# Reading an antibody interface, side chain by side chain

The target is a DNA-binding protein from Enterobacterales.

Target sequence: MISRKSDWHPADIIAALRKRGTTLAAISRQAGLSSSTLANALSRPWPKGEKIIADFLGVAPSEIWPSRYFHPETGELLERKIRDKTNN

Starting antibody Fv, with VH and VL each numbered sequentially: VH: QVQLVQSGAEVKKPGASVKVSCKAFGYTFDSNQIHWVRQAPGQGLEWVGWIYPYIGYTNYAQKFQGRVTMTRDTSISTAYMELSRLRSDDTAVYYCARNLYGIIAMAIWGQGTMVTVSS VL: DIQMTQSPSSVSASVGDRVTIACRASESITKRLNWYQQRPGKAPQLLIYAASSLQSGVPSRFSGSGSGTDFTLTINSLQPEDFATYYCQQDYEVPFTFGGGTKLEIK

Nothing here is measured in a lab: the structures are computed, and each effect is judged from the predicted interface.

## The VH loops

VH I55 rests against target I27, Q30, A31 and F56, with a backbone hydrogen bond to Q30, while VH Y101 touches target A60 and P61. What happens with VH I55→V/Y101→F?

The variant ranks far lower than the start, which remains the current lead. No reliable binding arrangement emerges, so there are no new contacts to read. Valine may be too short to fill the same space, but the lost tyrosine hydroxyl could also matter.

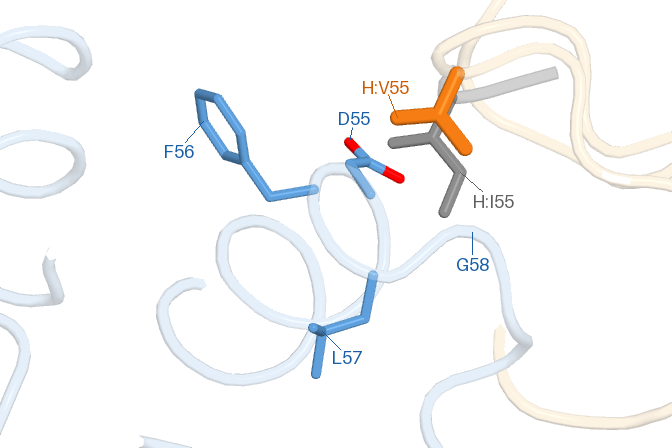
VH I55→V near target D55, F56, L57 and G58, with the old binder laid onto the new pose, the old side chain gray, the new one orange and target residues blue. Each close-up shows one of several predicted models, with close polar atoms joined by dashes; some don't hold up in repeat predictions, and the text doesn't count them.

VH G56 only grazes target Q30, and VH I104 lies against target R20, L57 and G58. How does VH G56→A/I104→L compare?

It ranks higher and becomes the current lead. VH A56 hydrogen-bonds through its backbone to target Q30, and VH L104 touches just G58 of the target. VL R32 gains a bond to the target L57 backbone, while VH Q33, Y57 and Y101 give up contacts. Alanine may steady the loop, being less flexible than glycine, though neither replacement is tested alone.

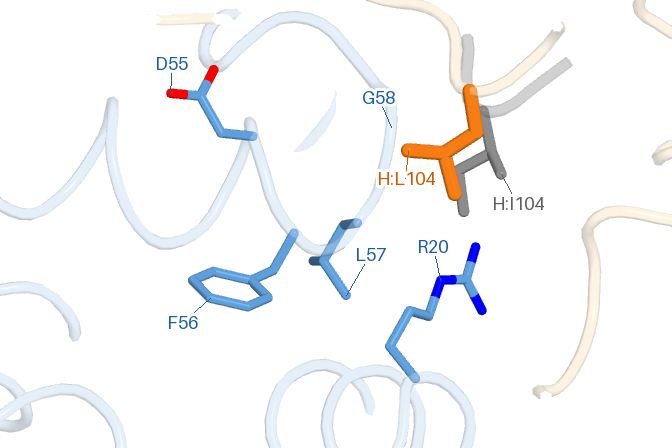
VH I104→L beside target R20, D55, F56, L57 and G58.

VH Y52 hydrogen-bonds to target D55 and lays its ring against D55 and F56. What does VH Y52→P do?

It is predicted to bind far more weakly, and the current lead stays. The binder can no longer be placed with confidence. Proline has neither the aromatic ring nor the hydroxyl, and its constrained backbone may also distort CDR-H2.

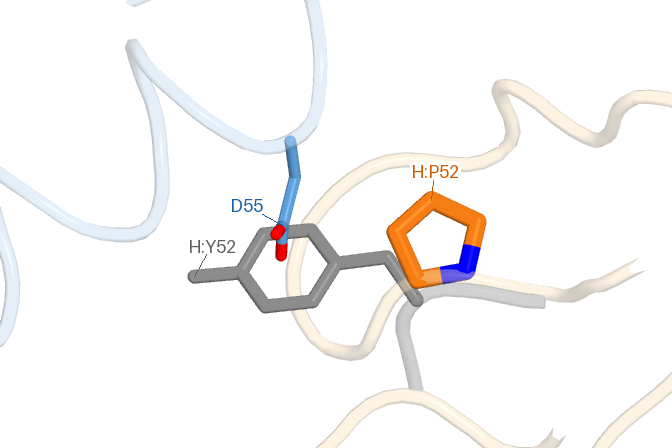
VH Y52→P near target D55, with the old binder laid onto the new pose.

## The CDR3 loops of both chains

VL E93 lies along target K19 and forms a salt bridge with it. How does the design respond to VL E93→W?

This step scores far below the current lead and is dropped. The modelled complex is too uncertain to show what changes. The charge pairing is necessarily gone, but a plausible difficulty is fitting tryptophan's large, rigid ring beside the lysine.

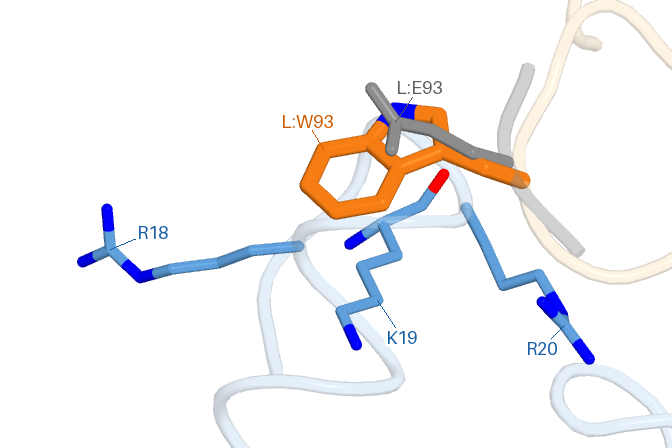
VL E93→W with target R18, K19 and R20.

In the current lead, VH I103 makes only glancing contact with target G58. What follows from VH I103→R?

The replacement is predicted to improve binding and is carried forward. VH R103 forms a backbone-to-backbone hydrogen bond with target G58, VH Q33 regains its bond to the target D55 backbone, and VL R32 settles against target R20. A backbone bond does not require arginine, so the side chain may help by repositioning the loop or by suiting acidic residues nearby.

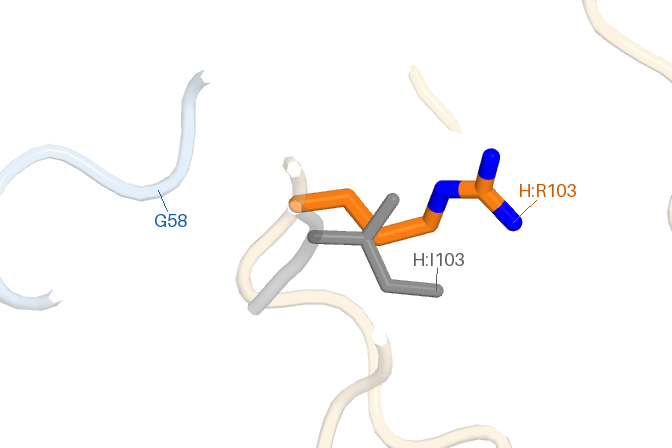
VH I103→R next to target G58.

VL Y92 leans on target K19. Does VL Y92→F, which removes its hydroxyl, make a difference?

The two designs rank about the same, so tyrosine stays. VL F92 still touches target K19 and makes a backbone hydrogen bond to target R20. The ring seems to supply what matters here.

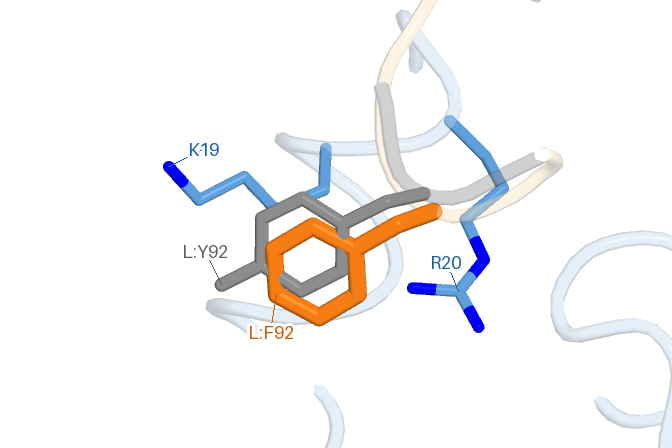
VL Y92→F beside target K19 and R20.

## Around target G21, D55 and G58

VH N59 hydrogen-bonds to the backbone of target G21, and VH R103 pairs its backbone with that of target G58. Where does VH N59→D/R103→K land?

It underperforms the current lead in silico, and neither replacement is kept. VH K103 preserves the backbone bond, but VH D59 only brushes target R20 and G21, and VL R32 loses its packing against R20. The missing bond casts suspicion on aspartate, although this step cannot separate the two changes.

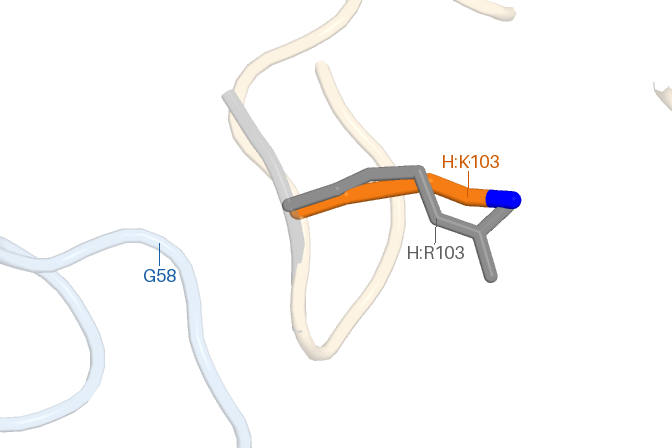
VH R103→K next to target G58.

VH Q33, in CDR-H1, hydrogen-bonds to the backbone of target D55. What is the effect of VH Q33→F?

The variant is predicted to bind more tightly and takes over as the current lead. VH F33 presses against target D55 and F56, and VH L104 now reaches target R20. Covering this partly nonpolar surface with a ring is probably worth more than a hydrogen bond that water could equally supply.

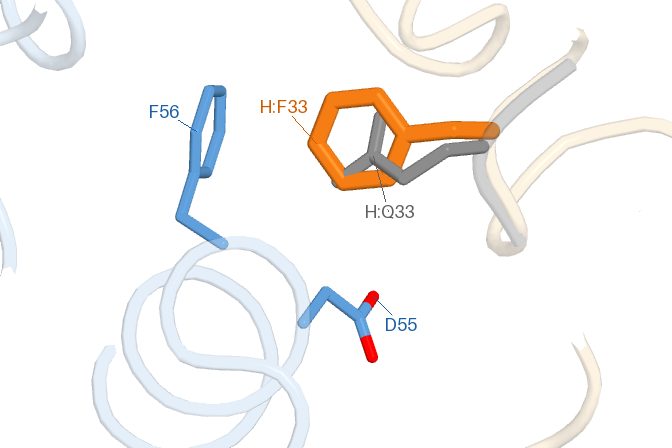
VH Q33→F with target D55 and F56.

VH N59 still holds its bond to the target G21 backbone. What does VH N59→D do by itself?

It is predicted to impair binding, so asparagine remains. VH D59 again scarcely reaches target R20 and G21, and VH L104 loses touch with R20. Asparagine's amide can donate a hydrogen bond to a backbone carbonyl, whereas charged aspartate cannot. That likely explains this result and may account for the earlier paired one.

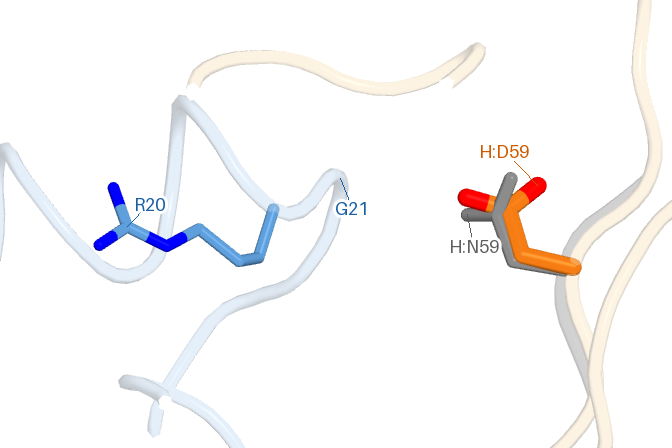
VH N59→D beside target R20 and G21.

## CDR-H2 and CDR-L3

VH I55 now sits against target Q30 and A31, with its backbone bonded to Q30. How does VH I55→Y fare?

It ranks far lower and is set aside. With no trustworthy pose, the cause is a matter of inference, but tyrosine may be too bulky. Together with the earlier valine variant, which carries a second change, this suggests a site that suits isoleucine's size and shape.

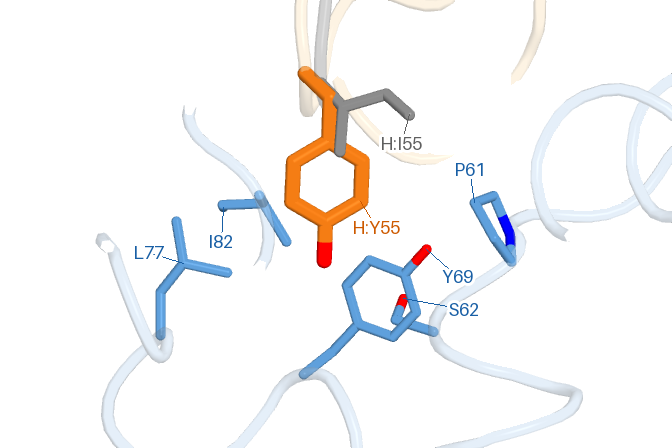
VH I55→Y with target P61, S62, Y69, L77 and I82, the old binder laid onto the new pose.

VH Y54 touches target K48 and I52 and hydrogen-bonds to K48, while VL E93 has its salt bridge to target K19. What comes of VH Y54→W/VL E93→Q?

Predicted binding is essentially unchanged, and the current lead stands. VH W54 contacts target A31, K48 and I52, and VL Q93 lies along target K19 with a hydrogen bond. VH G102 gains a backbone bond to target V59, while VH L104 leaves target R20. A neutral partner may be enough for the target's K19, unless the two replacements offset each other.

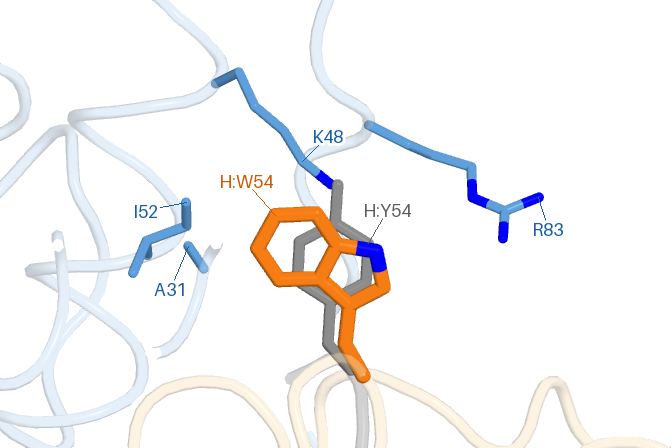
VH Y54→W among target A31, K48, I52 and R83.

VH Y57 spreads across target T22, A26, I27, Q30 and F56 and hydrogen-bonds to T22. With VH Y54 still on target K48 and I52, what does VH Y54→L/Y57→M bring?

The pair scores above the current lead, and both replacements are adopted. VH L54 touches target I52, and VH M57 covers target A26, I27, Q30 and F56. The tyrosines' hydrogen bonds disappear, as does the packing of VL R32 on target R20. Slimmer nonpolar side chains may fit these helices more comfortably, though either change could be responsible.

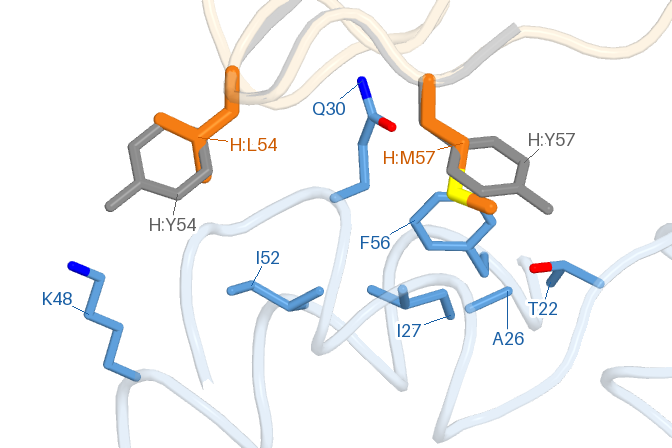
VH Y54→L/Y57→M with target T22, A26, I27, Q30, K48, I52 and F56.

## The VH contacts and target K19 to G21

VH S31 hydrogen-bonds to target K51. VL V94 rests on target R20 and bonds backbone to backbone with target K19. How does VH S31→A/VL V94→R turn out?

It underperforms by a wide margin in silico and is discarded. The binder shifts on the target: VL R94 bonds to the backbone of target R20 and G21, and VH A31 hardly meets target K51 and D55. VH W50 and L104 lose target R20, and VH N59 loses its bond to target G21. The long, positive arginine may displace the binder from this basic patch, but losing serine's bond could contribute.

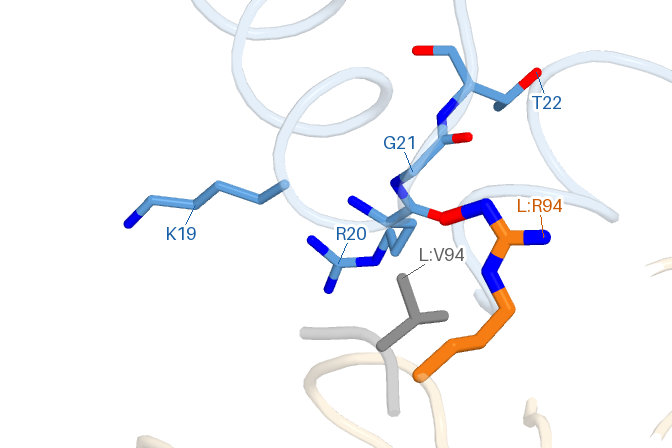
VL V94→R beside target K19, R20, G21 and T22.

VH M57 lies across target A26, I27, Q30 and F56, and VL E93 pairs with target K19. What about VH M57→F/VL E93→I?

This step ranks about level with the current lead, which is retained. VH F57 touches target T22, A26, Q30 and F56. VL I93 stays against target K19, which gains a hydrogen bond from VL Y92. Meanwhile VH F33 loses target D55, and VH W50 loses target R20. Gains and losses may balance, and the salt bridge again looks dispensable.

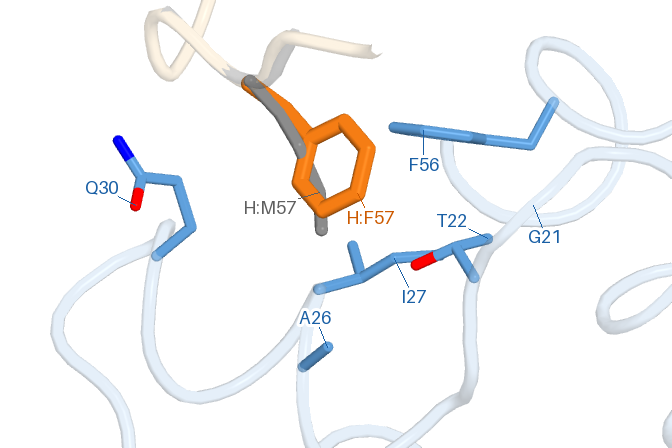
VH M57→F with target G21, T22, A26, I27, Q30 and F56.

VL Y92 now both touches target K19 and bonds through its backbone to target R20. What does VL Y92→F do in this setting?

It again scores about the same and is not kept. VL F92 preserves those contacts, which apparently need no hydroxyl. VH N59 loses its bond to target G21, and the contacts do not explain why that carries no evident cost here.

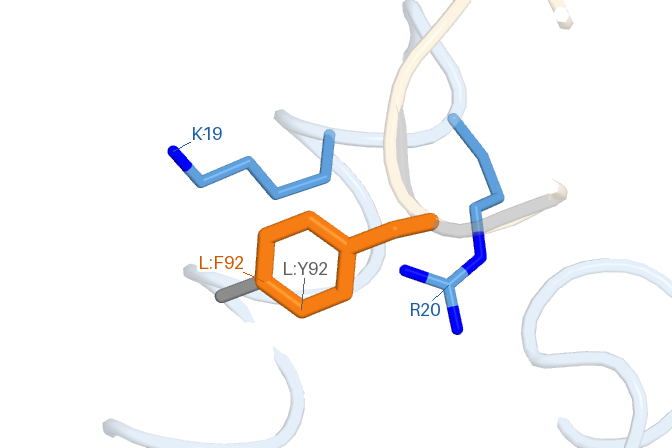
VL Y92→F with target K19 and R20.

## What the target wants from a binder

The best design carries VH Q33→F/Y54→L/G56→A/Y57→M/I103→R/I104→L with VL unchanged. It ranks far higher than the start, and its interface is predicted with confidence.

Its sequence: VH: QVQLVQSGAEVKKPGASVKVSCKAFGYTFDSNFIHWVRQAPGQGLEWVGWIYPLIAMTNYAQKFQGRVTMTRDTSISTAYMELSRLRSDDTAVYYCARNLYGRLAMAIWGQGTMVTVSS VL: DIQMTQSPSSVSASVGDRVTIACRASESITKRLNWYQQRPGKAPQLLIYAASSLQSGVPSRFSGSGSGTDFTLTINSLQPEDFATYYCQQDYEVPFTFGGGTKLEIK

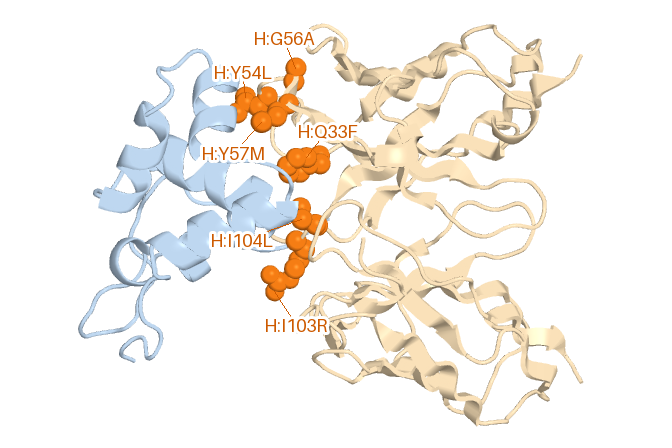
The whole final complex, with the target pale blue, the binder pale orange and side chains that differ from the start as orange spheres.

The predictions favor nonpolar cover for the target's helical surface around A26, I27, A31, I52 and F56. That means phenylalanine at VH 33, isoleucine at VH 55 and, as a pair, leucine and methionine at VH 54 and 57, where aromatic rings also fit. Tyrosine at VH 52 adds both packing and a hydrogen bond to target D55.

Around that patch, they favor asparagine at VH 59 as a likely donor to target G21, and arginine at VH 103, which forms a salt bridge with target E63 in the final model. VH A56 and L104 are favored together, meeting target Q30 and target R20 and G58, respectively.

At target K19 and R20, the predictions support an aromatic ring at VL 92, a medium-sized side chain at VL 93 that apparently need not be charged, and valine at VL 94. They disfavor proline at VH 52, tyrosine at VH 55, aspartate at VH 59 and tryptophan at VL 93, along with the pairs VH I55→V/Y101→F and VH S31→A/VL V94→R.